# Designing a minibinder for an actinomycete RNA-binding protein

How does a small helical protein cover exposed hydrophobic groups without stranding the polar groups beside them? This site on the target, an RNA-binding protein from Actinomycetes, mixes leucines, alanines and prolines with asparagines, threonines and charged residues, many of them in loops.

Target sequence: MYVQTSYLPATKEIRDLLTELLDRDIQVSPSTPLAPTPNNPCTVAVYVDDTLQVTSVIAFDLALSAHAGAAIGLVPVTGAQAAIEERVLSETLRENVYEVLNIAASLFNKDGATHVRLYDAHHIGNPLPGDVLARALTLGRREDLAVEVGGYGPGRLSVVLVA

Starting binder, 78 residues in three helices: MISDEELEKGFREMAKSRSLEELKKEAENFKKKIKELKELVKKENSPELKEMLEIFEKLYKILLKIIKEEEKKEKKKQ

This is the structural model for those sequences.
């Protein structure tokens, strides 16, 4: 057995992970790439292999960050709605989104694939480094999804392989 | 706020792990995505889409510059 390259999760695998983690009905459909910009703030997670080389990026837009963060922490939907209106995640929601993105590392850890782990998350409201933005916009090997979190609402995510 | 210099530095760092052939394929991906975004911007007056189009156009120009530089390097090695 040997490890070769990073694994790109299938749409079904992303949906199933979120379903299990959030304990909600999750619907997914194709979307455009997320561009983390001031008009579209995103939580951006960076994943690395055992040599600390960046292998992948996951981005959640503000809406998905709020809805998934609220769902995993059993925060009422009104708490998520307030965060979206204010364009700021509470410390609780921010930590909850971090937990979701930490567990999401498992999407990449299939037999025969490079082992990866969460290195860092760039939170909504903070400047995004240029190299992280460039990696998030790498085309080719990516999944770009619209997500509906049952009982909460819509959002968008991108999963991007860079190595 | 990210400057054009920071964006170029970031993209060049990401591109270091790519072969010339992979960079050329990525350039075709960017060209296609830019065409799609231009159509979406005409259809929807969205600040997000306009920002995305601007960023992709900048990256495409940087990518073409990198490809030209790598082609020169490969000629010098021969």
């Amino acid at each position: 057995m040997y490890v070769q390259t990073s694994y790109l999760p299938a749409t079904k695998e992303i949906r199933d992970l979120l379903t299990e983690l959030l304990d909600r009905d999750i619907q997914v459909s194709p979307s455009t790439p997320l561009a983390p910009t001031p008009n579209n703030p995103c939580t951006v997670a960076v994943y690395v292999d055992d040599t600390l080389q960046v292998t992948s990026v996951i981005a959640f837009d503000l809406a998905l960050s709020a809805h998934a963060g609220a769902a995993i922490g059993l925060v009422p939907v009104t708490g998520a709605q307030a965060a979206i209106e204010e364009r700021v995640l509470s410390e609780t929601l921010r930590e909850n989104v971090y937990e979701v993105l930490n567990i999401a590392a498992s999407l990449f850890n299939k037999d025969g694939a490079t082992h990866v782990r969460l290195y860092d998350a760039h939170h909504i409201g903070n400047p995004l480094p240029g190299d992280v933005l460039a990696r998030a916009l790498t085309l080719g090997r990516r999944e770009d999804l619209a997500v509906e979190v049952g009982g909460y609402g819509p959002g968008r995510l991108s999963v991007v392989l860079v190595a | 706020m990210i400057s054009d210099e920071e964006l170029e530095k970031g993209f060049r760092e990401m591109a270091k792990s790519r072969s010339l052939e992979e960079l050329k394929k990525e350039a075709e991906n960017f060209k296609k995505k830019i065409k799609e975004l231009k159509e979406l911007v005409k259809k929807e007056n969205s600040p997000e889409l306009k920002e995305m189009l601007e960023i992709f156009e900048k990256l495409y120009k940087i990518l073409l510059k990198i490809i030209k530089e790598e082609e020169k390097k490969e000629k010098k090695k021969q």

Every structure and ranking here is computed, and none reflects a measured affinity. Each candidate mutates the baseline, the best binder so far, and is compared with it.

## 1. Glu26→Tyr + Glu51→Tyr

What happens when glutamates in the binder's second and third helices both become tyrosine?

Prediction: The candidate ranks far worse and is dropped. In the baseline, Glu26 rests against target Leu139 and hydrogen-bonds to its backbone, while Glu51 hydrogen-bonds to target Thr37 and Asn39. The mutant cannot be placed reliably on the target. Losing those bonds is a plausible cause, but neither mutation can be blamed alone.

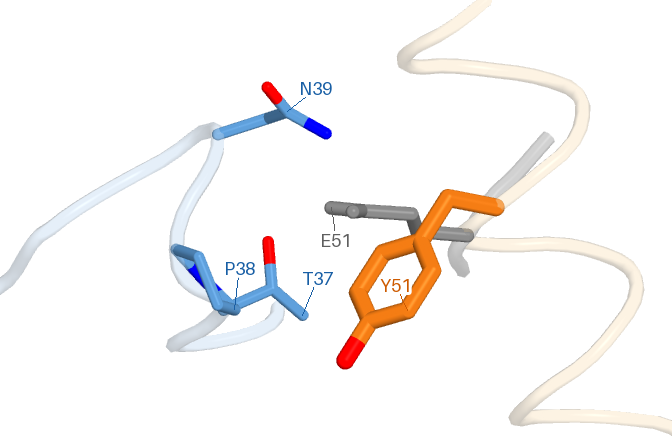
Glu51→Tyr laid onto the baseline's pose, with the old side chain gray, the new one orange, and target Thr37, Pro38 and Asn39 blue. Here and below, any dashes link polar atoms that lie close in one sampled model; a bond that most other predictions lack is treated as absent in the text.

## 2. Glu26→Trp + Glu48→Gly

Suppose binder position 26 takes tryptophan while position 48, in the third helix, takes glycine?

Prediction: This pair also ranks far worse. Glycine cannot reproduce Glu48's hydrogen bond to target Asn40 or its salt bridge to target Arg156, and tryptophan replaces the carboxylate beside target Leu139. No dependable arrangement emerges, so the new contacts are unknown.

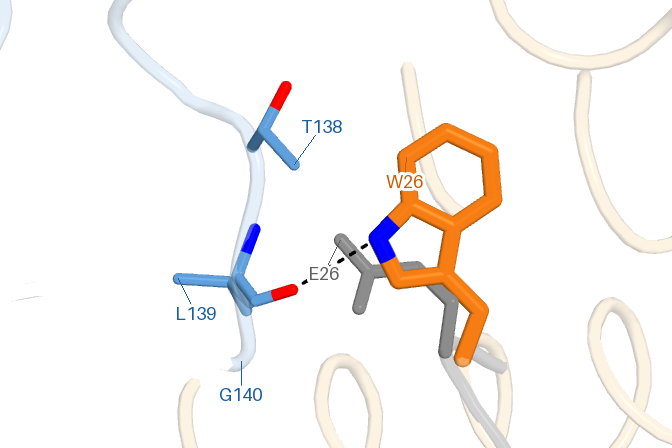
Glu26→Trp near target Thr138, Leu139 and Gly140.

## 3. Phe56→Ile

How does isoleucine compare with an aromatic ring in the binder's third helix?

Prediction: Isoleucine ranks worse. Phe56 lies against both Leu137 and Leu139 of the target, whereas Ile56 reaches only Leu137. Both side chains are hydrophobic, so the difference probably lies in reach and shape.

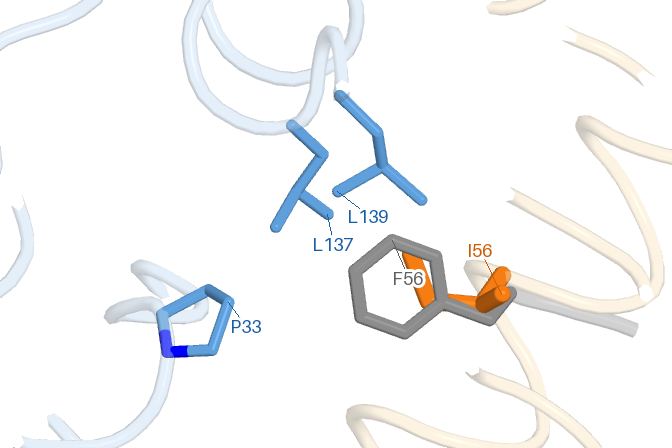
Phe56→Ile with target Pro33, Leu137 and Leu139.

## 4. Glu6→Met + Glu26→Asp

What follows from placing methionine in the binder's first helix and shortening the acid at position 26?

Prediction: The result ranks worse. Binder position 6 only grazes target Gly130, before and after. Asp26 keeps its charge but loses the backbone hydrogen bond and close contact with target Leu139. Glutamate's extra methylene may supply necessary reach, although the paired mutations leave that unproven.

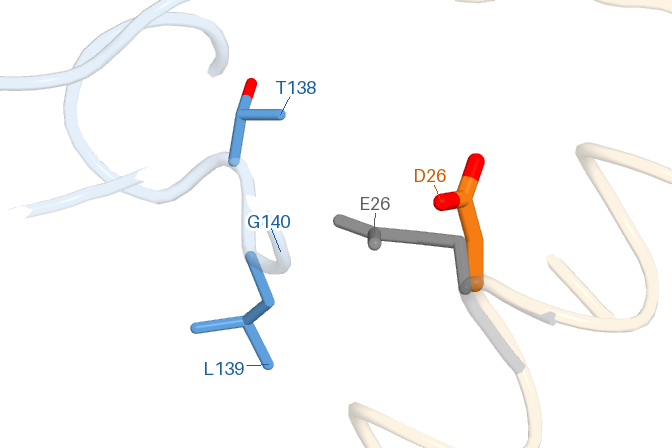
Glu26→Asp beside target Thr138, Leu139 and Gly140.

## 5. Ile2→Tyr + Phe30→Ser

What if the binder gains a ring in its opening loop and gives one up in its second helix?

Prediction: The exchange ranks worse. Tyr2 meets target Leu133 as isoleucine does, but Ser30 scarcely reaches target Leu139, which Phe30 covers. Binder Glu26 and Asn29 also lose their packing against that leucine, as does binder Glu48 against target Asn40. New contacts, from binder Asn29 to target Gly140 and binder Phe56 to target Pro33, apparently do not compensate.

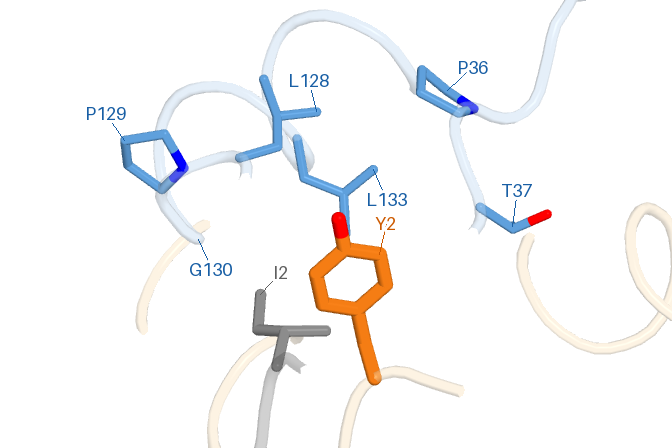
Ile2→Tyr among target residues including Leu128, Pro129, Gly130 and Leu133.

## 6. Gly10→Thr

What does adding a side chain at position 10 of the binder's first helix do?

Prediction: It ranks far worse, leaving the starting design as baseline. Gly10 skims target Gly130, Asp131 and Ala134. Threonine presses against the latter two, while binder Phe11 loses its contact with Ala134. The branched side chain may hold apart helices that glycine lets approach closely.

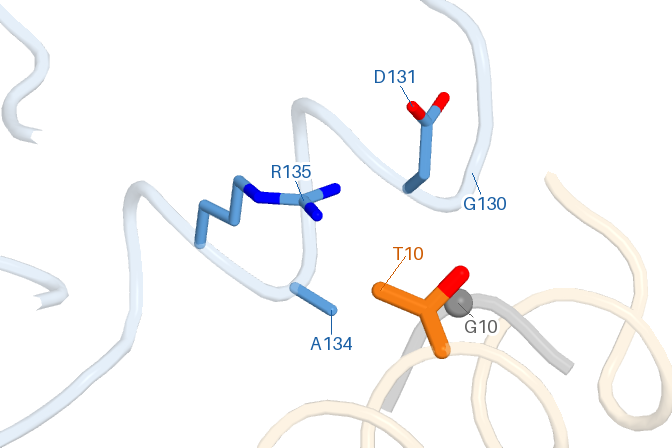
Gly10→Thr facing target Gly130, Asp131, Ala134 and Arg135.

## 7. Phe56→Tyr

And if the binder's ring at position 56 carries a hydroxyl?

Prediction: Tyrosine ranks better and enters the baseline. The ring still spans target Leu137 and Leu139, and the residue now hydrogen-bonds to the Leu137 backbone. Elsewhere, binder Glu51 gains a bond to the backbone of target Asn39, while binder Lys33 parts from target Pro33. The likely benefit is satisfying a polar backbone group while keeping the leucines covered.

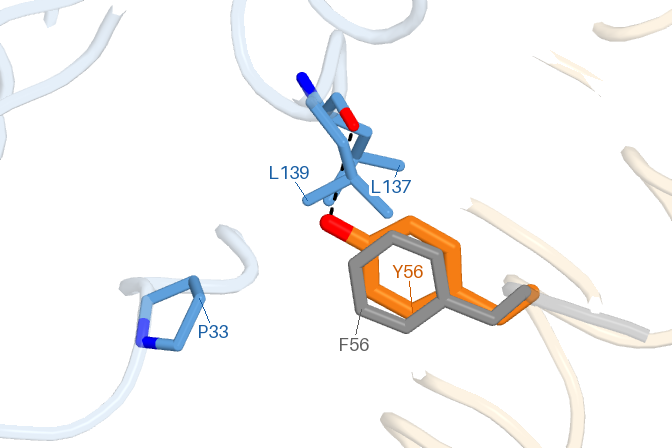
Phe56→Tyr with target Pro33, Leu137 and Leu139.

## 8. Glu51→Thr

How does a shorter, neutral polar residue fare at binder position 51?

Prediction: This candidate ranks worse. Glu51 hydrogen-bonds to target Thr37 and Asn39, including the latter's backbone; threonine merely rests against Thr37. Binder Met14 and Ile55 also lose contact with target Ala134 and Leu133, respectively. Threonine can form hydrogen bonds, but seems too short to make these.

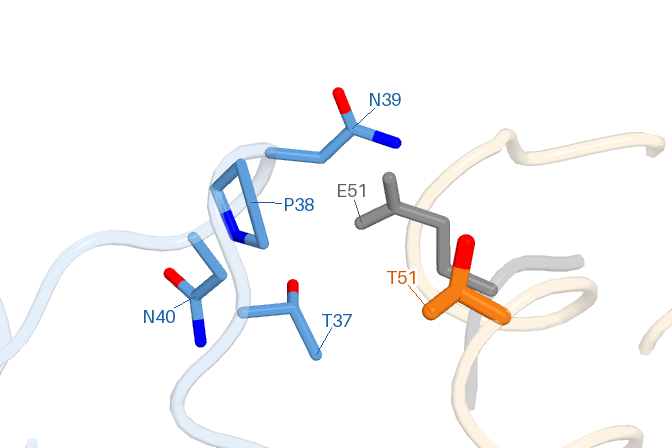
Glu51→Thr beside the target loop from Thr37 to Asn40.

## 9. Tyr56→Leu

What about leucine at binder position 56, opposite the target's own leucines?

Prediction: Leucine ranks far worse, so tyrosine stays. The mutation removes both the ring spanning target Leu137 and Leu139 and the hydrogen-bonding hydroxyl. The modelled complex is too uncertain to describe, but together with the isoleucine result, this suggests a preference for an aromatic side chain.

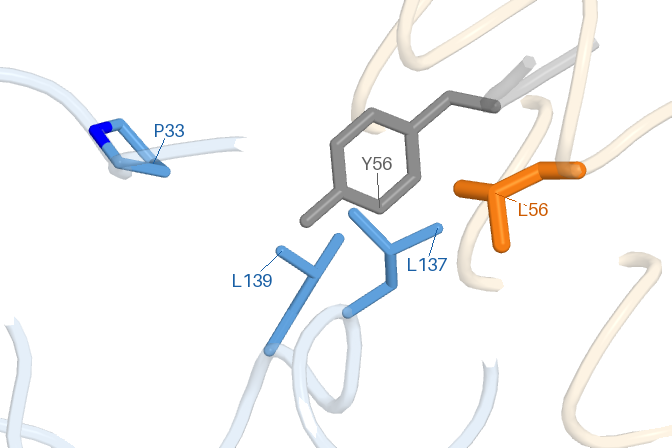
Tyr56→Leu near target Pro33, Leu137 and Leu139.

## 10. Ser17→Pro

Does proline in the loop after the binder's first helix change anything?

Prediction: It ranks better and is carried forward. Neither serine nor proline touches the target consistently, though binder Lys33 regains target Pro33. Direct contacts do not explain the gain. Proline restricts the backbone and might help position the neighbouring helices.

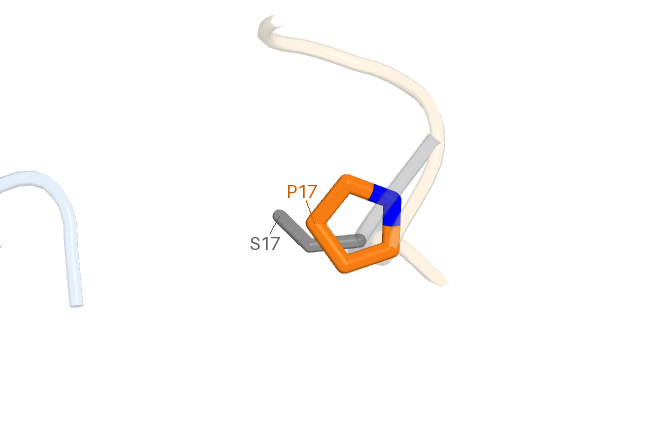
Ser17→Pro, with no target residue near enough to be drawn.

## 11. Ile2→Pro + Lys33→Met

What comes of proline in the binder's opening loop together with methionine in its second helix?

Prediction: Together they rank better, and both join the baseline. Ile2 by now only brushes the target around Gly130 and Leu133, whereas Pro2 settles against both. Binder Met1 also reaches target Leu133, although binder Met14 leaves target Ala134. Met33 keeps lysine's contacts with target Pro33 and Leu139 without bringing a charge to these nonpolar residues. Either mutation, or both, could account for the improvement.

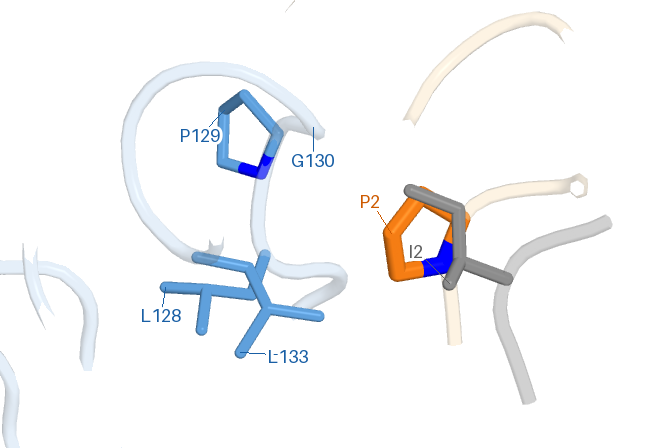
Ile2→Pro with target Leu128, Pro129, Gly130 and Leu133.

## 12. Glu48→Leu

What happens when the charge at binder position 48 gives way to a hydrophobic group?

Prediction: The candidate ranks far worse. The hydrogen bond to target Asn40 and the salt bridge to target Arg156 disappear, and leucine makes only glancing contact with target Ala134. Binder Met1 and Ile55 also come away from target Leu133. The carboxylate probably helps orient the whole binder.

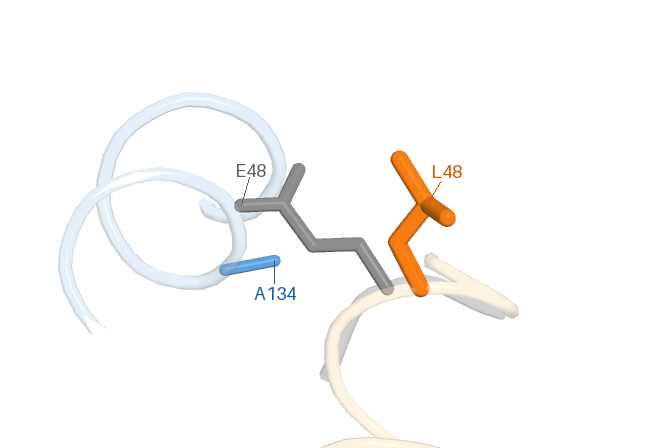
Glu48→Leu near target Ala134, with the old binder laid onto the new pose.

## 13. Leu7→Ile

Does the branching of this side chain in the binder's first helix matter?

Prediction: The two rank about level, and Leu7 stays. Both isomers sit against target Leu133, suggesting that this contact tolerates a modest change of shape.

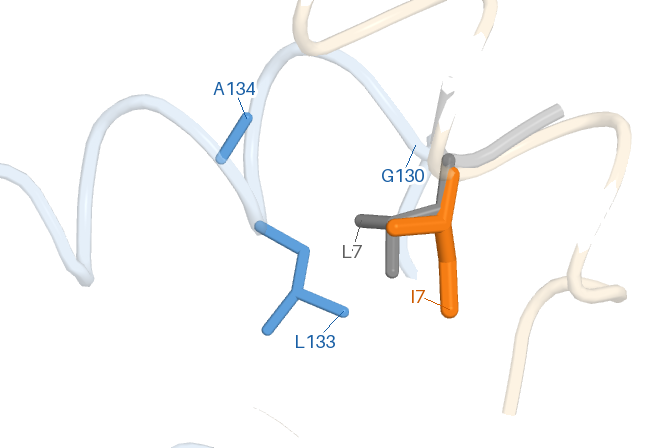
Leu7→Ile beside target Gly130, Leu133 and Ala134.

## 14. Phe30→Val + Leu59→Gln

How does the binder respond to valine in its second helix and glutamine in its third?

Prediction: It ranks worse. Phe30 and Leu59 contact target Leu139 and Leu137, respectively, and their replacements hardly do. Binder Glu26 loses its bond and packing with Leu139, and binder Met1 leaves target Leu133, although binder Phe11 picks up Leu137. Poorer coverage of the leucines is the likely cost, with each mutation's share unknown.

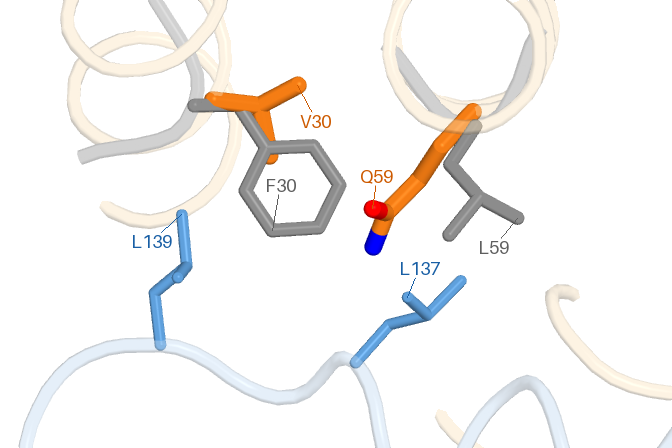
Phe30→Val + Leu59→Gln with target Leu137 and Leu139.

## 15. Pro47→Ser + Met52→Val

What is the effect of serine and valine early in the binder's third helix?

Prediction: The pair ranks worse. Pro47 leans on target Asn39, which serine only grazes. Met52 spans target Pro33 and Ala35, while valine keeps just Ala35. Either loss could contribute.

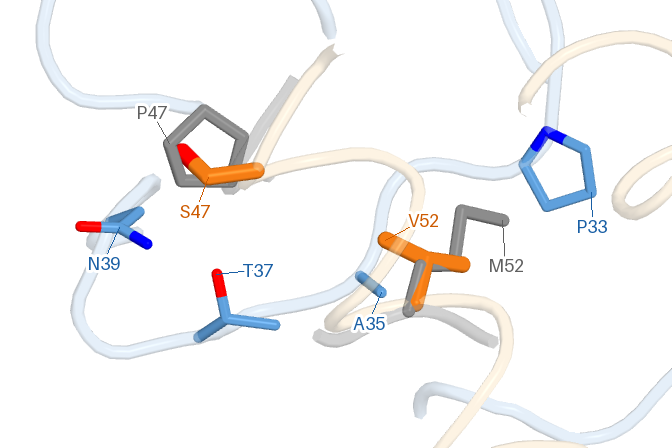
Pro47→Ser + Met52→Val with target Pro33, Ala35, Thr37 and Asn39.

## 16. Met14→Gln

What if an amide replaces the thioether at position 14 of the binder's first helix?

Prediction: The ranking is essentially unchanged, and Met14 is kept. Both residues lie along target Arg135, so similar length may matter more here than polarity.

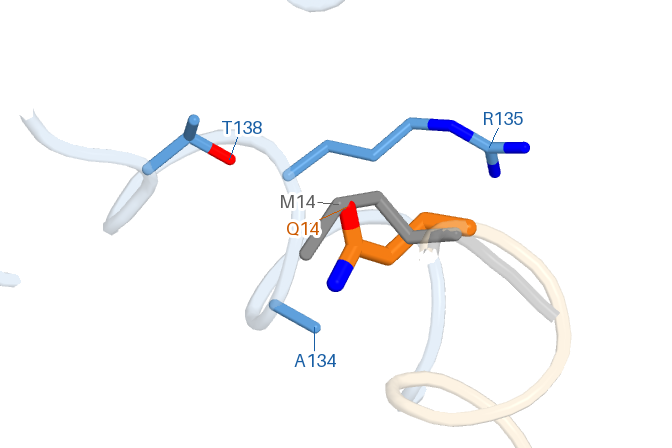
Met14→Gln near target Ala134, Arg135 and Thr138.

## What does this target want from a binder?

The best design is candidate 11, carrying Ile2→Pro + Ser17→Pro + Lys33→Met + Phe56→Tyr. It ranks far better than the start, and its interface is predicted with confidence.

Final sequence: MPSDEELEKGFREMAKPRSLEELKKEAENFKKMIKELKELVKKENSPELKEMLEIYEKLYKILLKIIKEEEKKEKKKQ

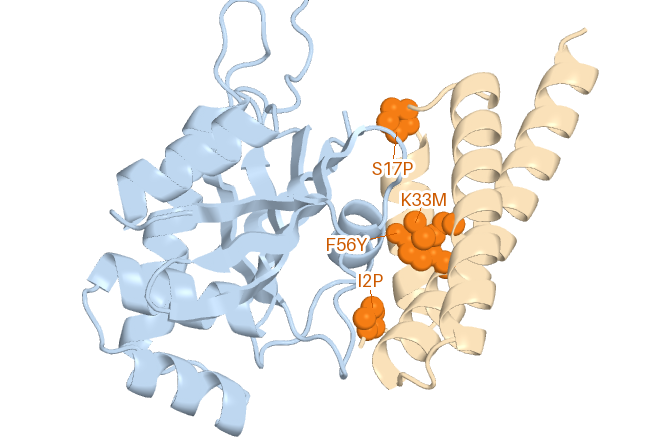
The final complex, with the target pale blue, the binder pale orange and side chains that differ from the start as orange spheres.

The predictions favor broad hydrophobic coverage of target Leu133, Leu137 and Leu139, supplied by binder residues including Leu7, Phe30, Ile55 and Leu59. At binder position 56 they favor tyrosine, which combines packing with a backbone hydrogen bond.

Around that core, they favor glutamates: binder Glu48 for target Asn40 and Arg156, Glu51 for target Thr37 and Asn39, and, on evidence from paired mutations only, Glu26 for the backbone of target Leu139. Binder Pro17 helps, as do Pro2 and Met33 taken together, while positions 7 and 14 accept the similarly sized replacements tried.

The predictions argue against adding bulk at binder Gly10, placing a branched aliphatic residue at position 56, shrinking the hydrophobic contacts, and shortening or neutralizing those glutamates.